Mutating a minibinder against a bacterial monooxygenase

Target, a bacterial monooxygenase: MITVLVKFKISNELNLKTLKEKFIETSTLYVDVEGLLRKNYIADIEKGYAGGVYTFTKIEFAKKWFDEERIKWITERYSKPEITYFESPVIVDNEKNKIIS

Starting binder: QGGASPETKAKFEREKNEIYRMLYRQYQKALERALERLKEKKAKGQNSGEVEEEYRQAVAKIKRQYPRTLRMADEIFAARAAELN

Structure prediction before any mutation:
Amino acid sequence: MITVLVKFKISNELNLKTLKEKFIETSTLYVDVEGLLRKNYIADIEKGYAGGVYTFTKIEFAKKWFDEERIKWITERYSKPEITYFESPVIVDNEKNKIIS
Amino acid sequence: QGGASPETKAKFEREKNEIYRMLYRQYQKALERALERLKEKKAKGQNSGEVEEEYRQAVAKIKRQYPRTLRMADEIFAARAAELN
Repeated sequence: MITVLVKFKISNELNLKTLKEKFIETSTLYVDVEGLLRKNYIADIEKGYAGGVYTFTKIEFAKKWFDEERIKWITERYSKPEITYFESPVIVDNEKNKIIS
Repeated sequence: QGGASPETKAKFEREKNEIYRMLYRQYQKALERALERLKEKKAKGQNSGEVEEEYRQAVAKIKRQYPRTLRMADEIFAARAAELN
């Protein structure tokens, strides 16, 4: 399992309501993405950041998703993203009552 | 206040069209990747019948998922468009 943390600066003109609207409009891009188990959109309006937390089954799927085209698209829509990859060797999922290892 | 400005509606339409183009591009990429996996496995001498069935199943799944995703996008953008009026 792989966790990807994506963070980028957002315009100070965006509030949580308008940012949520932008997130919803792009949300279908992440439906049925190969190897993507979950994406949480994230925001810190006070500090002017947004992004996402992604869970992929394998690093190769995560790397295929965050290609040059995707990074350029995020950059044009918001700003240049900071992208950090982590191994997730253990997941506690209380919604499904599972410990995934 | 009254409906959104013509400029706001035009921006909405451009961004909406961009999302649909991206959805189609992702669909195309998924099909291309499935074909490349088939070619790679055949080149390695793996069982041809088993590999071809895996490919057919992958393509069928992609072709089922894409129109479902389009319907979800249609609903999201219809609701958003109603808010602009």

Every structure and effect described here comes from computational prediction rather than measurement.

1. Can you tell whether the binder mutations E15→R/E18→D/R80→F give the target a stronger predicted partner than the starting sequence? No, the predicted partner is far weaker. In the starting design, R80 on the binder's second helix lies against target E21 and E25 and forms salt bridges with both, which phenylalanine cannot do. On the first helix, E15 sits near target E25 and E18 hydrogen-bonds to target W73. The candidate cannot be placed reliably on the target, so its new contacts are unknown. The starting design remains the parent sequence.

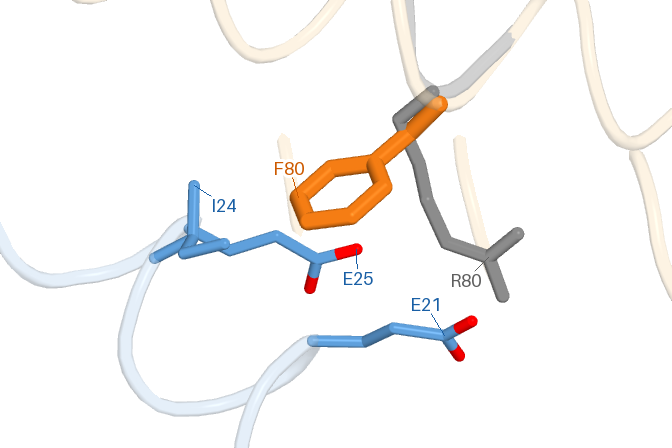
R80→F is overlaid on the parent's pose, with the old side chain gray, the new one orange, and target E21, I24 and E25 blue. Here and below, any dashes link polar atoms that lie close in one sampled model; the text goes by what most predictions agree on, which may be fewer bonds.

2. Is the E15→R/E18→D candidate predicted to be a stronger or weaker binder than the parent sequence? Stronger, in the model, and it becomes the new parent. R15 turns a like-charge pairing with target E25 into a salt bridge, a plausible source of the gain despite the nearby positive charge of target R77. D18 keeps the hydrogen bond to target W73 and also rests against it. Only position 80 differs from the first candidate, which ties that candidate's large loss to R80→F.

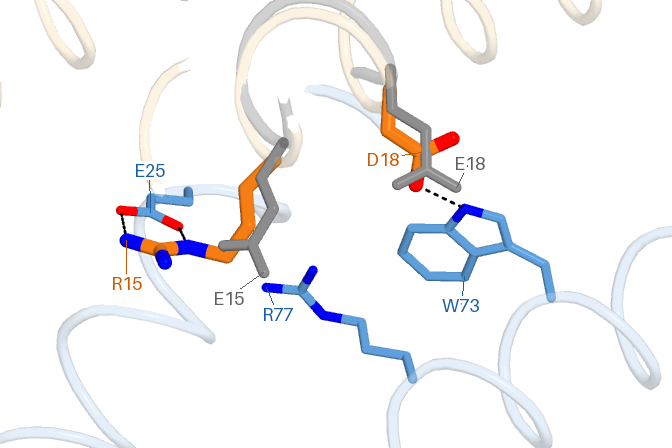
E15→R/E18→D is shown with target E25, W73 and R77.

3. Is the binder expected to be worse after Q26→F/R37→K than the parent sequence is? Yes, it is expected to bind worse, and the parent stays. On the first helix, F26 still touches target L29 and W65 but loses glutamine's hydrogen bonds to the target's L29 backbone and R70. K37 keeps a positive charge but not the salt bridge to target E34, perhaps because lysine has less reach. Either loss of polar contact could contribute.

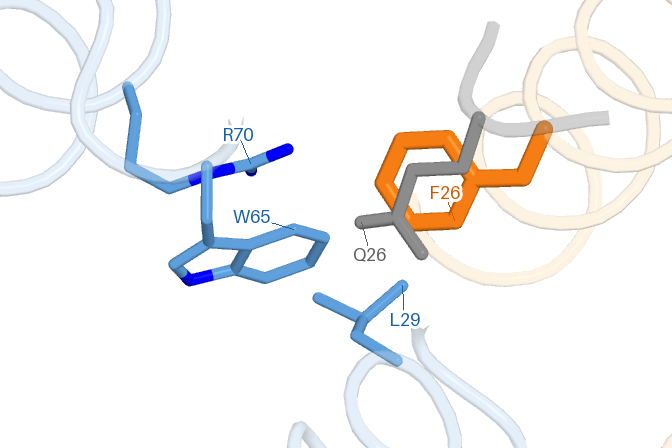
Q26→F is shown with target L29, W65 and R70.

4. True or false: compared with the parent sequence, R33→Y/Q65→R/R80→D changes predicted binding very little. False; predicted binding deteriorates, and the mutations are dropped. Binder Y33 removes a positive charge beside target K64 and lies against target E34, F61 and K64, while binder R65 adds a salt bridge to target D32. D80, however, gives up the bridges to target E21 and E25 and puts a negative charge near the latter. That reversal probably outweighs the added contacts.

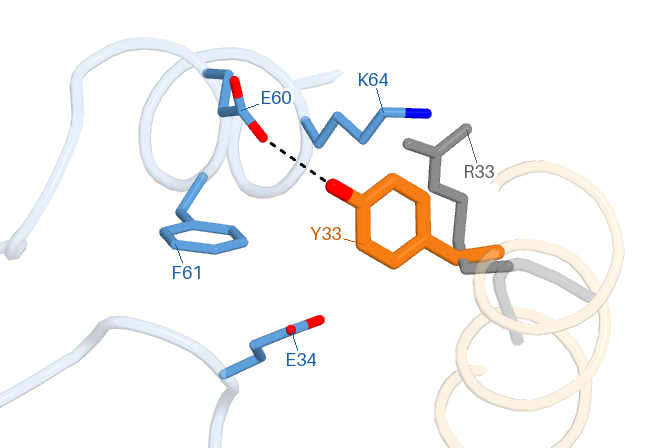
R33→Y appears beside target E34, E60, F61 and K64.

5. Does K44→A/R64→S/T69→I give the target a stronger predicted partner than the parent sequence? No, the two are predicted to be about equivalent, so the parent is kept. Binder positions 44 and 64 make no consistent target contact before or after mutation. On the second helix, position 69 trades threonine's contact with target T28 for isoleucine's with target V31, apparently an even exchange.

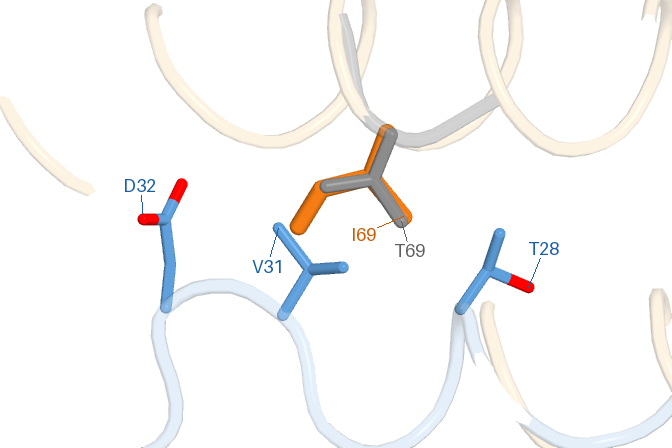
T69→I is shown with target T28, V31 and D32.

6. Is the M22→V/R33→Q candidate modelled as a stronger or weaker binder than the parent sequence? Neither; it is modelled about on par and is not adopted. Binder V22 preserves methionine's contact with target W73 and also meets target L29, suggesting that a smaller hydrophobic side chain can serve here. Q33 sheds the like charge beside target K64 but now only grazes that residue, effects that may cancel.

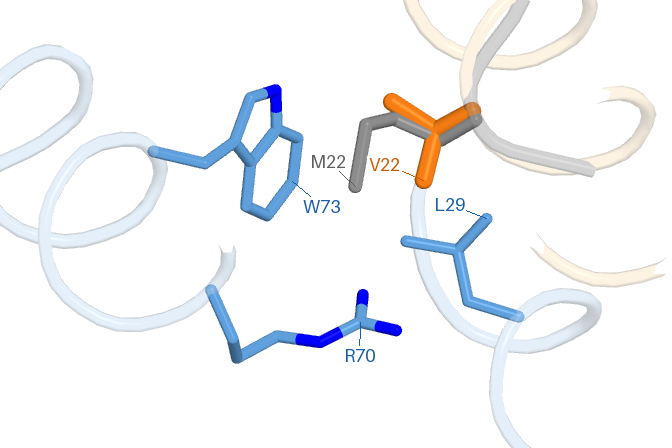
M22→V appears with target L29, R70 and W73.

7. Is the binder predicted to be worse after I19→T/Q26→N/A81→G than the parent sequence is? No, it is predicted to bind better, and all three mutations enter the parent. Binder I19 rests against target T26, L29 and W73, whereas T19 only brushes the surface. The shorter N26 retains the hydrogen bonds to the target's L29 backbone and R70, and position 81 has no lasting contact either way. Nearby, binder R15, M22 and L23 gain contacts with target K22, L29 and T28, respectively. Smaller side chains may let the first helix settle more snugly, but no single mutation can take the credit.

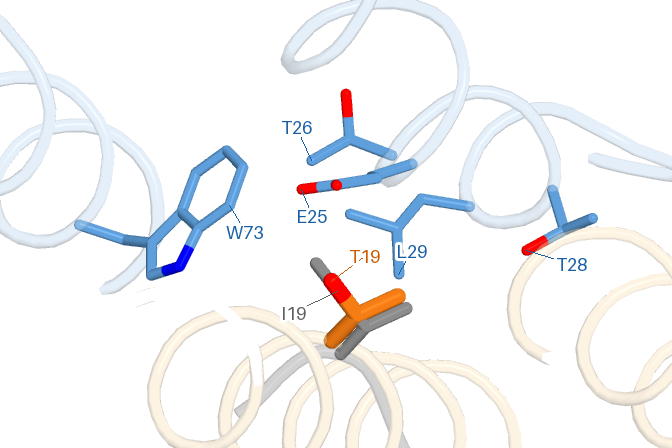
I19→T is shown among target E25, T26, T28, L29 and W73.

8. True or false: L23→V/R80→A leaves computed binding close to that of the parent sequence. False; computed binding deteriorates sharply, and the parent stands. No dependable bound arrangement emerges, so only the parent's contacts offer clues. Alanine cannot replace binder R80's salt bridges to target E21 and E25, and valine may be too short to follow binder L23 onto target T28 and L29. The result fits the earlier losses on replacing R80, though L23→V may share the blame.

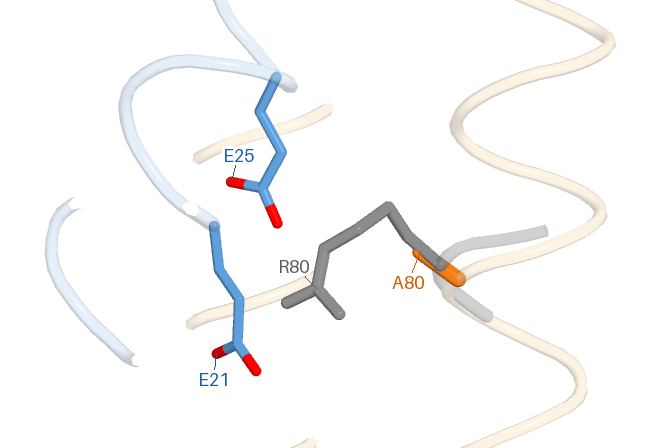
R80→A is overlaid on the parent's pose beside target E21 and E25.

9. Would you expect R37→H/R68→Y/A73→H to give the target a stronger partner than the parent sequence? No, the prediction is a much weaker one, and it is set aside. The binder sits differently, and H37 loses the salt bridge to target E34. Position 68 moves from the edge of target D32 onto target W73 and E76, while binder H73 meets target L29 and hydrogen-bonds to the target's E25 backbone. Histidine may not fit where binder A73 lies against target T28, which could explain the shift.

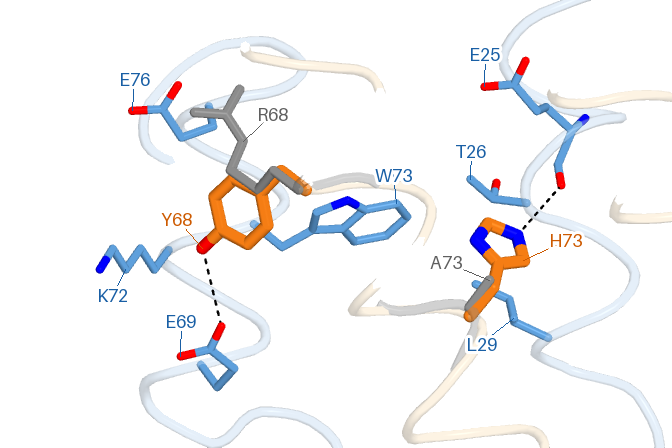
A73→H/R68→Y is shown near target E25, L29, W73 and E76, with the parent overlaid on the candidate's pose.

10. Is the R15→W/R33→N candidate a stronger or weaker predicted binder than the parent sequence? Weaker, by prediction, so the parent is unchanged. Binder W15 leans on target R77 but gives up arginine's salt bridge to target E25 and its contact with target K22. Position 33 only skims target E34 and K64 with either side chain, making position 15 the likelier cause.

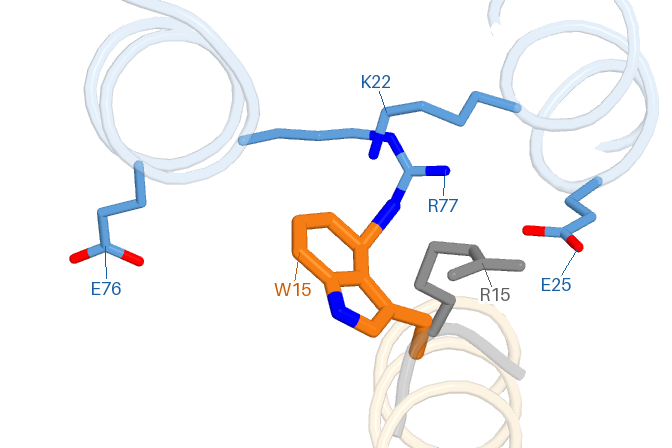
R15→W appears with target K22, E25, E76 and R77.

11. Does the binder come out worse in the model after E36→W/R68→H than the parent sequence does? Yes, its modelled binding is far worse, and neither mutation is kept. In the parent, binder E36 hardly reaches target K64, and binder R68 hardly reaches target D32. The candidate's placement is uncertain, and these marginal contacts do not explain so large a loss.

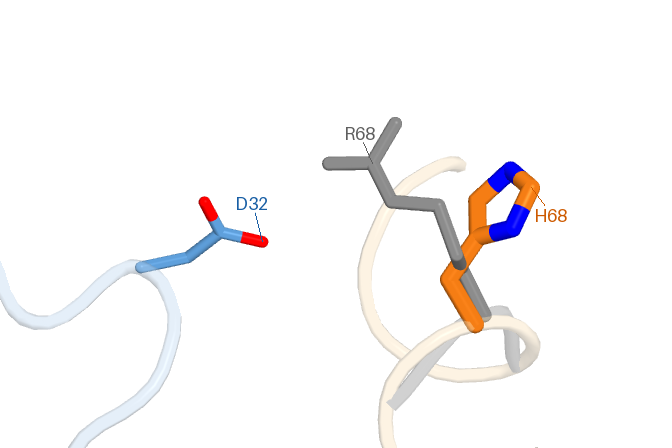
R68→H is overlaid on the parent's pose next to target D32.

12. True or false: relative to the parent sequence, R15→M/D18→P/F77→Y has little effect on predicted binding. False; predicted binding falls steeply, and the candidate is discarded. Binder M15 loses the contacts with target K22 and E25, and P18 loses the hydrogen bond to target W73. Proline may also distort the first helix, since it lacks a backbone amide hydrogen. Binder Y77 lies against target E25 as phenylalanine does, but binder R80 loses its bridge to target E21.

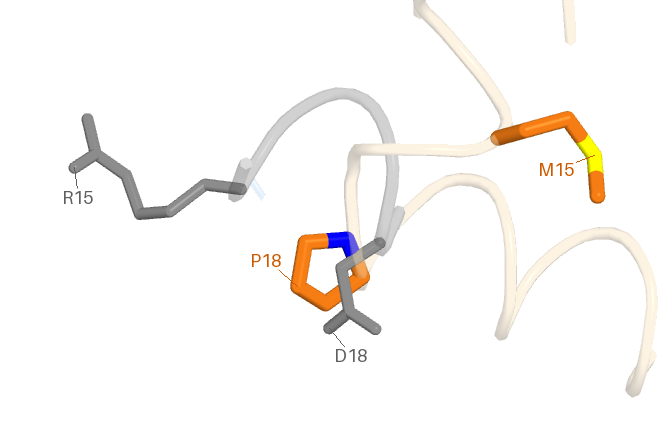
R15→M/D18→P is shown with the parent overlaid on the candidate's pose and no target residue close enough to draw.

13. Can you tell whether M22→W/N26→Q/T69→W gives the target a stronger modelled partner than the parent sequence? No, the modelled partner is far weaker, and the parent remains. Binder W22 adds target E69 and R70 to methionine's contacts with target L29 and W73, and Q26 keeps asparagine's hydrogen bonds. Binder W69 leaves target T28 for target V31 and D32, hydrogen-bonding to the latter. These contacts do not account for the drop, although two bulky rings may be hard to accommodate.

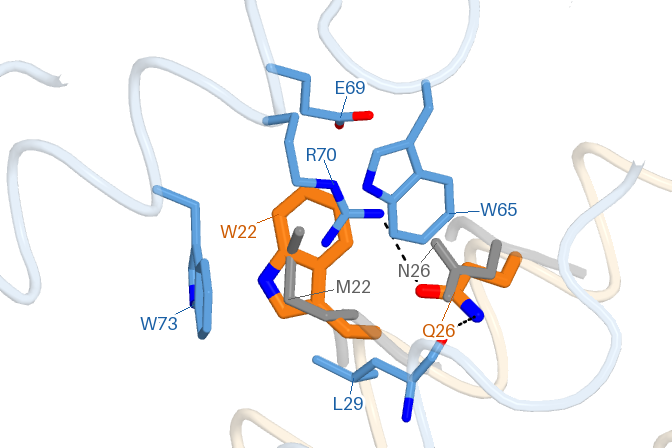
M22→W/N26→Q appears with target L29, W65, E69, R70 and W73.

14. Is the A73→S/I76→V candidate expected to bind more strongly or more weakly than the parent sequence? It is expected to bind much more weakly and is not carried forward. In the parent's second helix, A73 touches target T28 and I76 touches target I24. The candidate has no trustworthy bound position, but serine's polarity and valine's shorter reach could each disturb this close nonpolar fit.

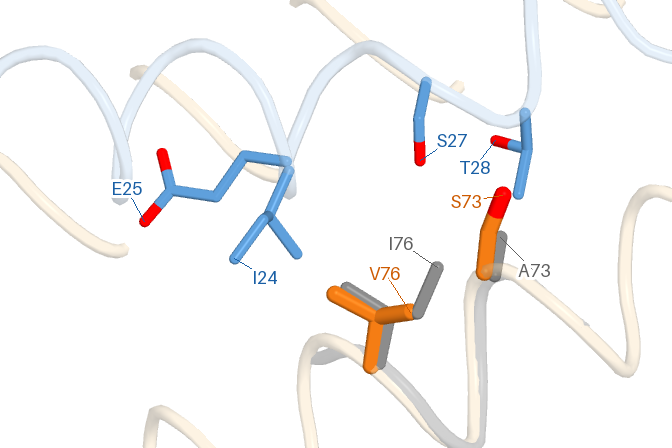
A73→S/I76→V is overlaid on the parent's pose with target I24, E25, S27 and T28.

15. Is predicted binding worse after L23→F/F77→R than for the parent sequence? Yes, it is predicted to be far worse, so the parent is retained. Binder L23 fits against target T28 and L29, where a rigid ring might crowd the surface. Binder F77 lies against target E25, and although arginine could in principle pair with that glutamate, it lacks phenylalanine's hydrophobic face. With the candidate's placement unresolved, both explanations are tentative.

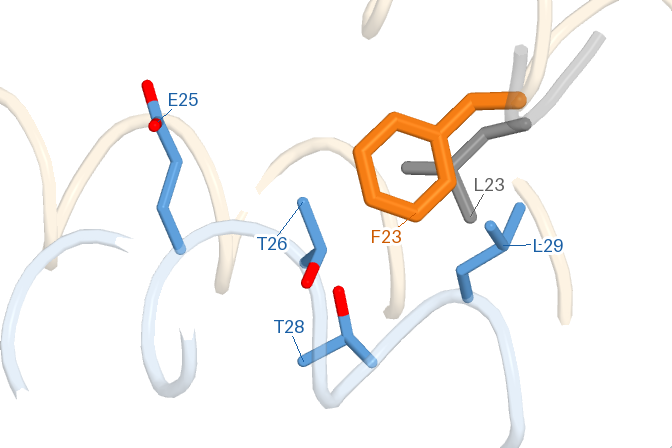
L23→F is shown with target E25, T26, T28 and L29.

16. True or false: compared with the parent sequence, F12→Y/N26→R changes computed binding very little. False; computed binding deteriorates greatly, and the parent stays. The model finds no reliable way to seat this candidate. Arginine may be too long for binder N26's hydrogen-bonding site, and it would bring a positive charge toward target R70. The hydroxyl added to binder F12, which touches target E25, could also contribute.

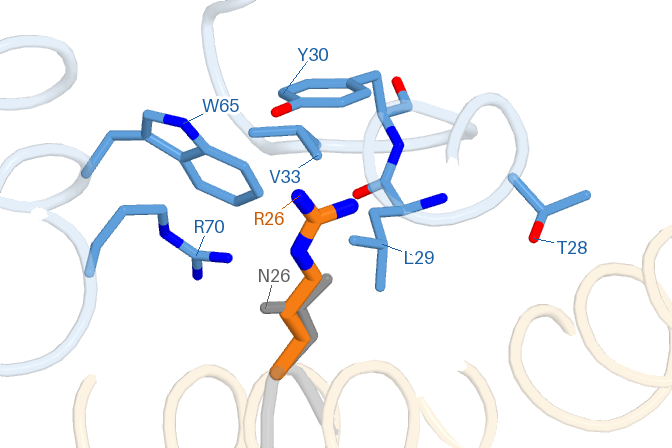
N26→R is overlaid on the parent's pose near target L29, Y30, W65 and R70.

The best design overall is candidate 7, which carries E15→R/E18→D/I19→T/Q26→N/A81→G and is predicted to bind better than the starting design, with a confidently modelled interface.

Final binder: QGGASPETKAKFERRKNDTYRMLYRNYQKALERALERLKEKKAKGQNSGEVEEEYRQAVAKIKRQYPRTLRMADEIFAARGAELN

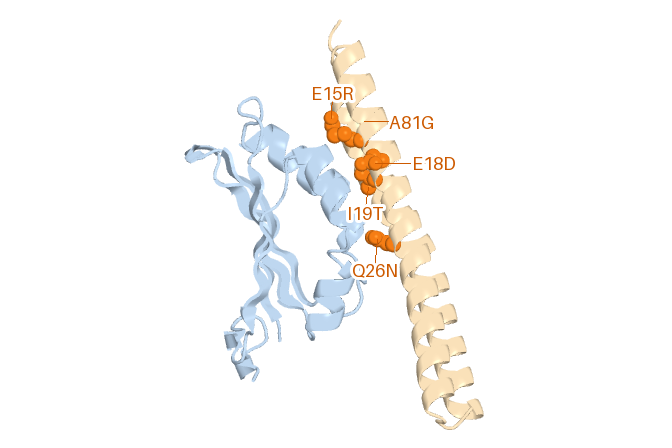
The whole final complex shows the target in pale blue and the binder in pale orange, with side chains that differ from the start as orange spheres.

The predictions favor a binder that meets this target's acidic residues with arginine. Binder R80 bridges target E21 and E25 and has the clearest individual support. Binder R15 pairs with target E25, and binder R37 with target E34; every candidate that replaces one of these arginines fares worse. Binder R25 pairs with target D67 and E69, though it is never varied.

They also favor compact polar side chains at the hydrogen-bonding sites: binder D18 for target W73, and an amide at binder position 26 for the target's L29 backbone and R70. Nonpolar contact comes from binder M22 and L23 around target T28, L29 and W73, and from binder M72, A73, I76 and F77 against target V31, T28, I24 and E25, respectively. Valine at binder position 22 and isoleucine at 69 appear tolerated.

The mutations to avoid, judging mostly from combinations, are those that remove the salt-bridging arginines, replace the amide at 26, put proline in the first helix, or alter the size or polarity of binder L23, A73, I76 and F77. Large aromatic replacements can add contacts, but no candidate carrying one improves predicted binding.